Mutations in a nanobody designed against a HEPN domain-containing protein

The target is a bacterial MAE-28990/MAE-18760-like HEPN domain-containing protein.

Target sequence: MEELKRLEELTEMDEKHRLVGAICGAVPSLERMHDVLSKERLNGQVPEVIRNQFNVARNMALYTYYFYALAPEVNLKTYTLIEHALKLKTKPEKHMMLARLLRAALRNGWISDAGFRHIDNPSQDNEWCKAMLKSIPELRNSQAHGSSMLIGDCIDHISICADFINQLFPDDKSGQ

Starting nanobody, numbered sequentially along its chain: EVQLVESGGGLVQAGGSLRLSCVASGITFRFLPVAWYRQPPGNERDWVATIKSKDTYYADSVKGRFTVSRDNAKNTLYLQMNSLEPEDTATYYCWDFDNNIWGQGTLVTVSS

In silico complex, binder last:
Amino acid sequence: MEELKRLEELTEMDEKHRLVGAICGAVPSLERMHDVLSKERLNGQVPEVIRNQFNVARNMALYTYYFYALAPEVNLKTYTLIEHALKLKTKPEKHMMLARLLRAALRNGWISDAGFRHIDNPSQDNEWCKAMLKSIPELRNSQAHGSSMLIGDCIDHISICADFINQLFPDDKSGQ
Amino acid sequence: EVQLVESGGGLVQAGGSLRLSCVASGITFRFLPVAWYRQPPGNERDWVATIKSKDTYYADSVKGRFTVSRDNAKNTLYLQMNSLEPEDTATYYCWDFDNNIWGQGTLVTVSS
């Protein structure tokens, strides 16, 4: 149950992290979270509006240290960022649904399993991309309709978001 | 709706091995910390092991003997238990920490 935090509690670690620490062997530190998030970066070729909003998402993720239940909002932000980046990349003449934008990115070869750091053995058939692109619209819609389901690991969402967007706007000379 | 169902418990002799499974429906384990707990007879539930993302964590009493893993394609969490001792006798539960959802439990009895 979430209540409005008392004034003196605003700079204290959220109690949920102590429970996570009990089952993960370590309580997170703000310094460690900052270090991890500081390594999540977008390419310089990514449009400035997307880079600015990605930094909003990274800052929100830091504040989950103080308010664990903010994590689903970070996740939602990453889904809307992916959609916005896709619209900027595709420049559609008329509205396209997120699911259609995602399929276009895969079909055009802009994303692949090889572009995601969390995938150890990327498949030639892009099986992970197909599965994830199927699930992102469902997750976005569930959160937008006020689902009470908590998905608390927002740092993985930030990392996947960065990998997705960086594939849409690769730096530089690799696209020679 | 999330539901967690454990299986694989039974009677095993000390020194033996057993593999427990926890199948989830209504959620993707990939993004959640999921844990194994156990409740010895007449005692409270004790933490056993956790998987979060790619990382695994273990209680001191089971390190080196138990291994937690998951198969995201089957939405299944596993607990491989080796070198079992009578003090490992308990009902074993899987737990979705974020949503506070427990499975029904599966009984493991280790005989001497």

All structures and changes in binding are computed, not measured.

For F31L+S53A+D98Q, predicted binding moves downward from the starting design, the initial incumbent. In that design, binder F31 in CDR1 rests on target H157 and I160, S53 in CDR2 hydrogen-bonds to target D156, and D98 in CDR3 hydrogen-bonds to target Y68 and the G152 backbone. The variant has no reliable pose, so the cause is unresolved.

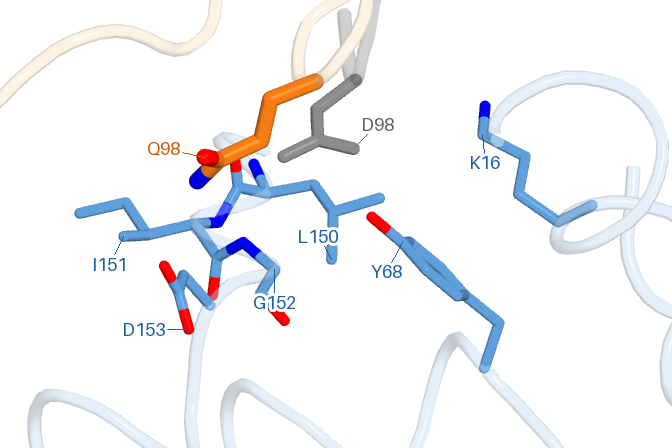
D98Q overlaid on the earlier pose near target Y68 and G152, with the old side chain gray, the new one orange and target residues blue. Here and below, any dashes link polar atoms that lie close in one sampled model; the text counts only contacts that most of the models share.

The P33I form is predicted to perform better than the incumbent and replaces it. Proline at this CDR1 position makes no stable contact, and isoleucine only grazes target I23 and Y68. The benefit may be indirect: removing proline could let the loop resettle, and binder R30 gains a salt bridge to target D156, although some contacts elsewhere disappear.

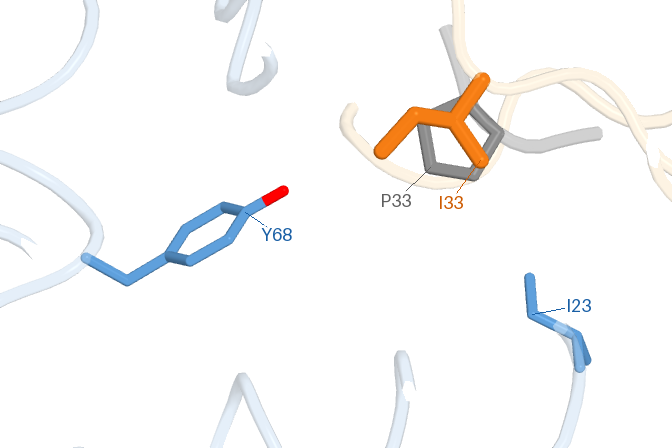
P33I beside target I23 and Y68.

In simulations, the I27P+F97Y+D98S variant is predicted to bind far less favorably than the incumbent. The pose shifts, and binder residue 27 in CDR1 leaves target I151. In CDR3, Y97 keeps most of phenylalanine's nonpolar contacts and hydrogen-bonds to target Y68, but the short S98 loses aspartate's bonds to target Y68 and G152. Losing that polar anchor may contribute.

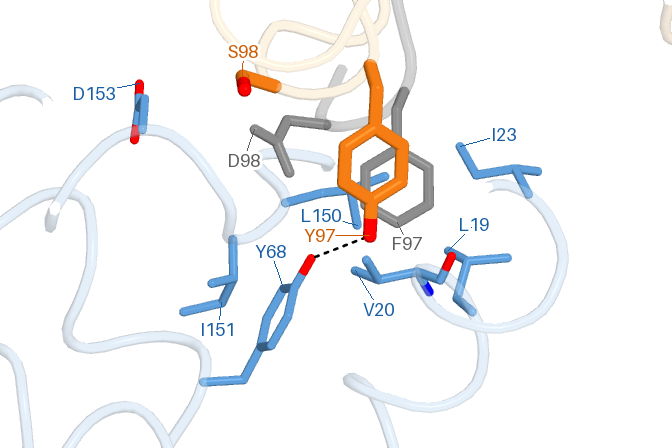
F97Y+D98S near target I23, Y68 and L150.

With R30G+F97L+N99L, the predicted direction is downward. Glycine removes the binder's salt bridge to target D156. Binder F97 spans target K16, L19, V20 and I23 along a helix, whereas L97 reaches only V20 in the shifted pose. Binder L99 lacks asparagine's hydrogen bond to the target L150 backbone.

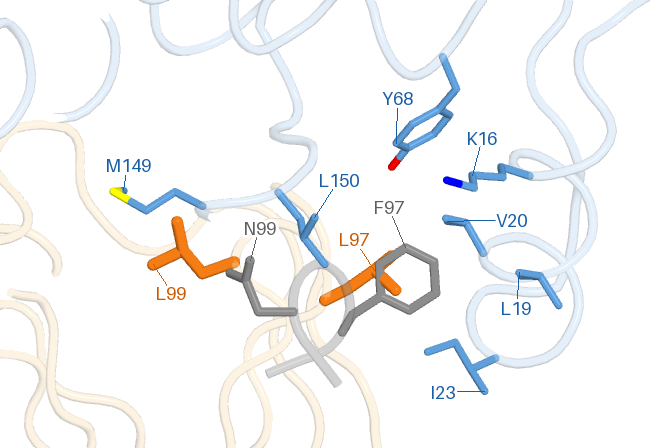
F97L+N99L near target V20, M149 and L150.

Against the target, T28V+I33V+K54D is predicted to perform worse than the incumbent. Binder positions 28 and 33 touch the target only lightly before and after. The clearer change is in CDR2, where K54 forms a salt bridge with target D120 and D54 makes no lasting contact, plausibly because the charges now repel.

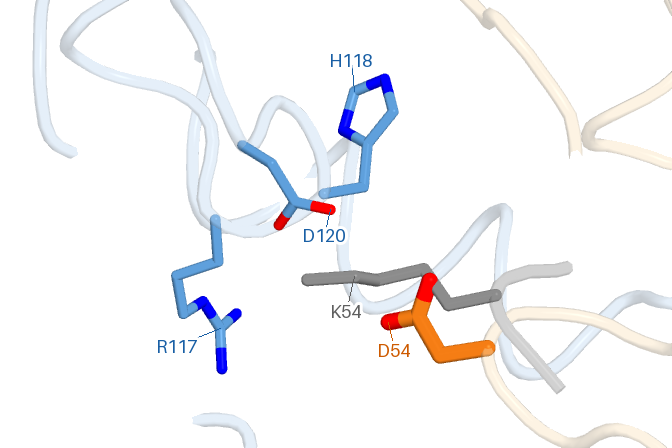
K54D near target H118 and D120.

The modelled T28S+F97L+N99D variant binds much less favorably than the incumbent. Binder S28 loses a faint contact with target S135, L97 covers less of the helix, and D99 gives up target M149 and L150. Aspartate lacks asparagine's side-chain hydrogen-bond donor, which may matter beside an exposed backbone. The pose also shifts.

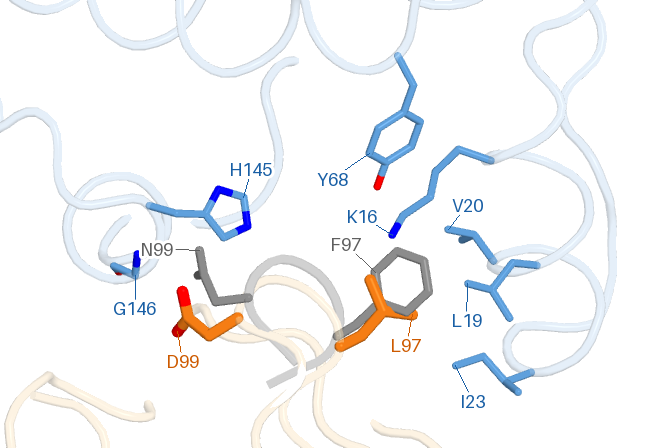
F97L+N99D with target V20, I23 and Y68.

K52R leaves predicted binding about level, and the incumbent stays. Both side chains at this CDR2 position lie against target C24, and arginine adds a salt bridge to target D153. The extra charge pair brings no evident benefit, perhaps because it competes with water.

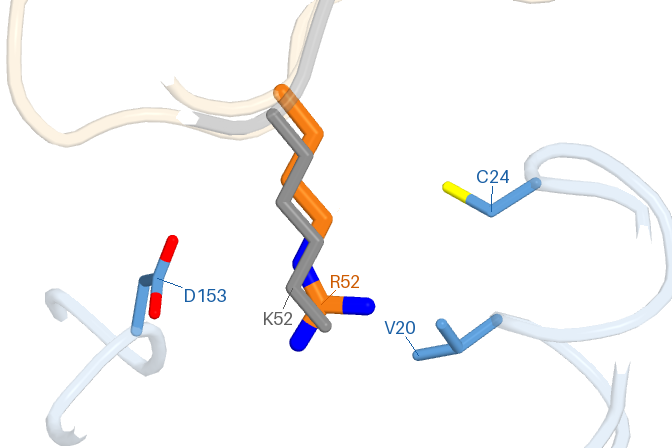
K52R near target C24 and D153.

The K52W+S53N+F97Q form is predicted to perform far worse than the incumbent. It puts a bulky ring where binder K52 meets target C24, enlarges the serine bonded to target D156, and places a polar amide at the largely nonpolar site of binder F97. No dependable pose emerges to distinguish these effects.

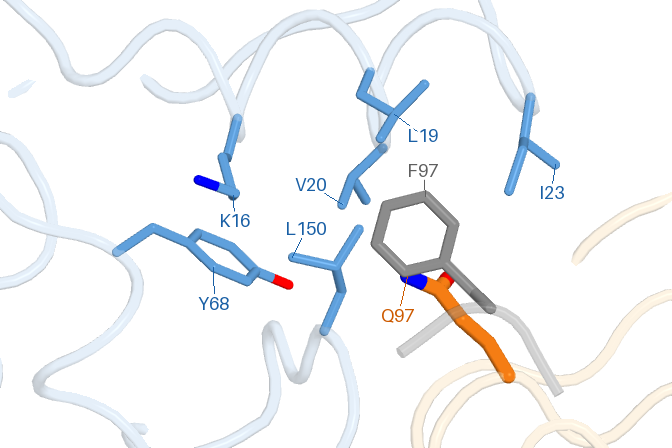
F97Q near target L19, V20 and I23.

In simulations, I27E+K54R+Y57W is predicted to bind more favorably than the incumbent and succeeds it. Binder residue 27 moves from target L139 and I151 to a salt bridge with target K134, despite the nearby negative charge of target E138, and binder T28 takes over the vacated surface. In CDR2, R54 keeps the bridge to target D120 and adds a hydrogen bond to the target R117 backbone, while W57 adds one to the target C24 backbone. Any of these may contribute.

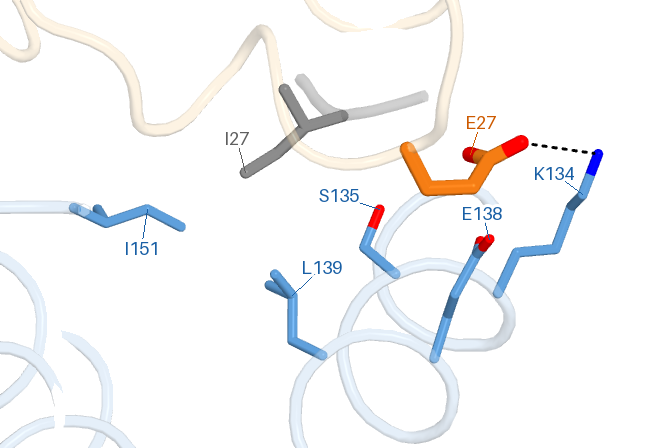
I27E among target K134, S135, E138 and L139.

For E27T+L32Y+S53I, the predicted direction is upward, and this variant becomes the incumbent. Binder T27 gives up the bridge to target K134 but replaces the like-charge encounter with target E138 by a hydrogen bond. The larger Y32 in CDR1 extends from target M149 to I151. Binder I53 trades serine's hydrogen bond for packing against target H118, D156 and I160. Relieved repulsion and greater nonpolar burial are both plausible explanations.

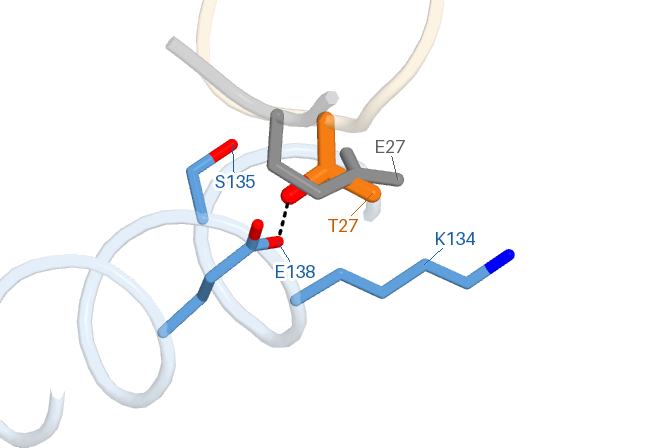
E27T beside target K134, S135 and E138.

The I53S+W57Y+D98F form is predicted to perform far worse than the incumbent. It reverses the enlargements at binder positions 53 and 57, and its phenylalanine side chain cannot reproduce the hydrogen bonds of binder D98 to target Y68 and G152. Its placement is too uncertain to assign new contacts.

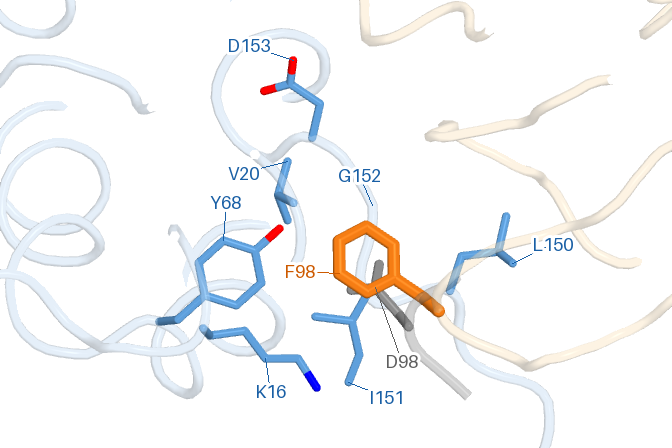
D98F near target Y68, L150 and G152.

The T27E+F31D+R54G variant is computed to bind far less favorably than the incumbent and has no credible pose. Binder F31 occupies a site lined by target W128, L139, I151 and H157, where burying a charge is probably costly. Glycine removes the side chain of binder R54, which in the incumbent reaches target E40 and S159, and E27 restores an acid near target E138.

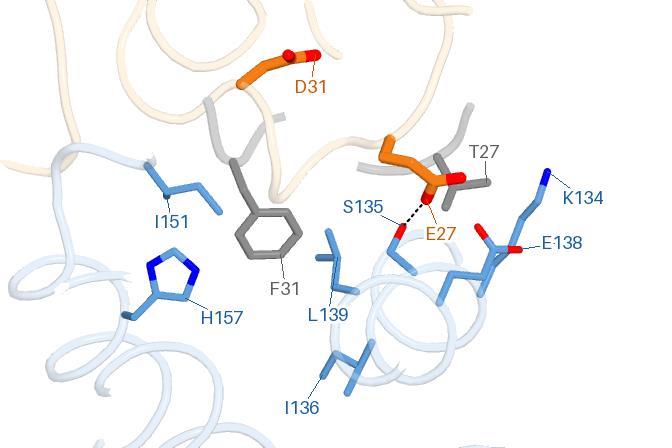
F31D+T27E near target E138, L139, I151 and H157.

With F31L+Y32P+D98G, predicted binding moves sharply downward, without a well-defined pose. The mutations remove the binder's adjacent CDR1 rings, which both touch target I151, along with the carboxylate facing target Y68. Proline and glycine may also alter the loop shapes.

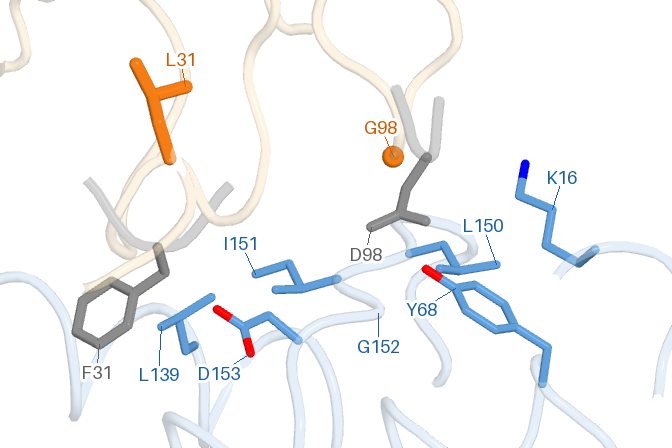
F31L+D98G overlaid on the earlier pose near target Y68, L139 and I151.

Against the target, Y32Q+I53S+W57Y is predicted to perform much worse than the incumbent. Binder Q32 exchanges packing on target M149 and I151 for a hydrogen bond to the L150 backbone. Binder S53 bonds to target D156 but leaves H118 and I160, and binder Y57 loses the bond to target C24. The new polar contacts apparently do not repay the lost packing.

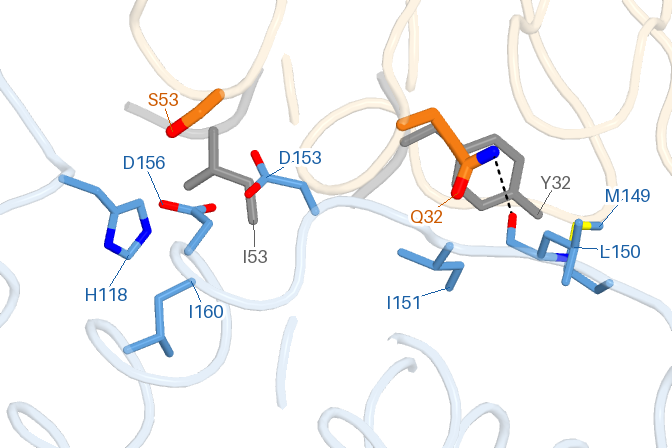
I53S+Y32Q near target M149, I151, D156 and I160.

In simulations, F97L alone is predicted to bind about as favorably as the incumbent, which is retained. Leucine keeps target V20 and I23 but releases K16 and L19, while binder W95 gains contact with target I23. The ring thus appears dispensable here, suggesting that the earlier declines involving F97L owe more to the accompanying mutations.

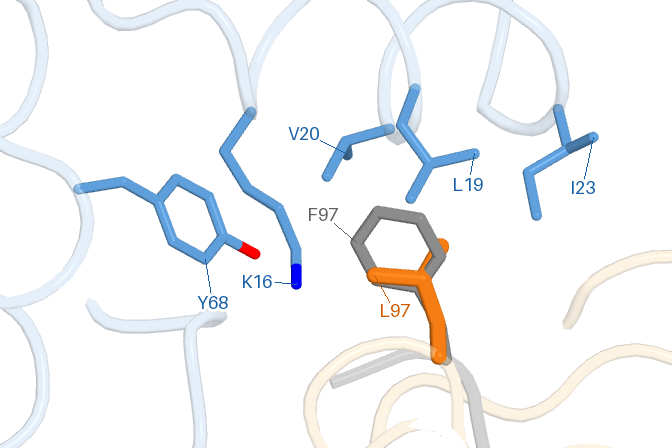
F97L beside target K16, L19, V20 and I23.

For T27S+F97S+N99I, the predicted direction is steeply downward. Binder S27 keeps the bond to target E138, but in a shifted pose S97 abandons the helix for target I151. Binder I99 loses target M149 and the L150 backbone bond, merely brushing target S148. Both CDR3 mutations plausibly loosen that loop's hold.

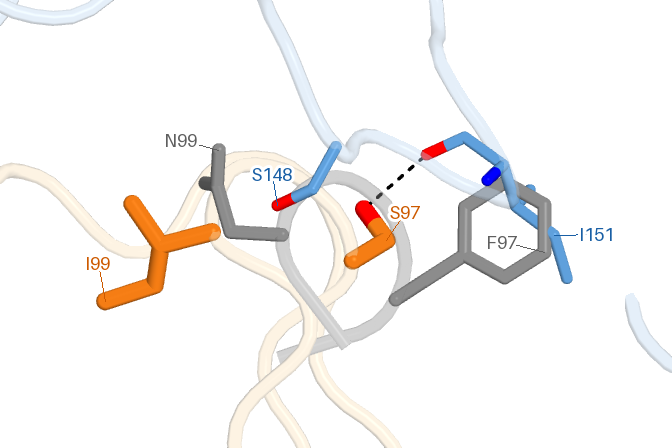
F97S+N99I near target S148 and I151, with the old binder overlaid on the new pose.

The T27I+R30K+T50V form is predicted to perform far worse than the incumbent. Binder I27 loses threonine's hydrogen bonds to target S135 and E138, and residue 30 moves from target A131 to W128. In CDR2, V50 still touches target I23 but has no hydroxyl to bond to its backbone. The missing hydroxyls are a plausible cause.

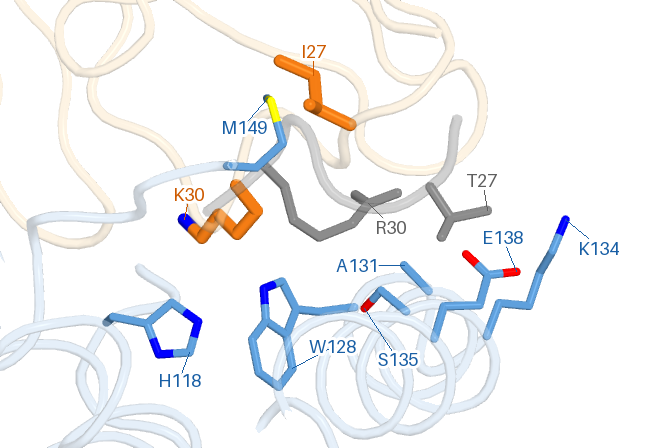
R30K+T27I near target W128, A131, S135 and E138.

The best design carries I27T+L32Y+P33I+S53I+K54R+Y57W. It is predicted to bind far better than the starting nanobody, with a confidently modelled interface.

Final sequence: EVQLVESGGGLVQAGGSLRLSCVASGTTFRFYIVAWYRQPPGNERDWVATIKIRDTWYADSVKGRFTVSRDNAKNTLYLQMNSLEPEDTATYYCWDFDNNIWGQGTLVTVSS

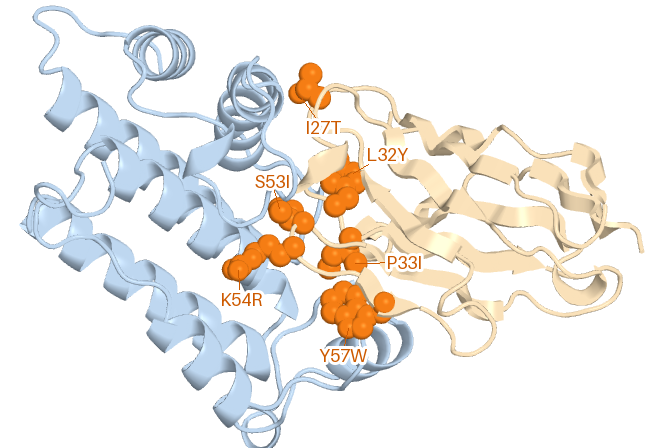
The final complex, with the target pale blue, the binder pale orange and side chains that differ from the start as orange spheres.

The predictions favor a binder that combines nonpolar packing with well-placed hydrogen bonds. In CDR1, the preferred pattern is F31 against target W128, L139 and H157, Y32 over target M149 and I151, and T27 bonded to target E138. Isoleucine is preferred to proline at binder position 33, the only gain traced to a single mutation. In CDR2, the models favor T50 and W57 at the target I23 and C24 backbone, I53 against target H118 and I160, and a long basic side chain at 54, with lysine or arginine equally acceptable at 52. In CDR3, they favor phenylalanine or leucine at 97 against target V20 and I23, with D98 and N99 bonded to target Y68 and the L150–G152 loop.

The predictions disfavor polar residues at binder positions 32 and 97, an acid or glycine at 54, a return to smaller side chains at 53 and 57, and the tested replacements of F31, D98 and N99. These cautions come from combined mutations, so each individual cost remains uncertain.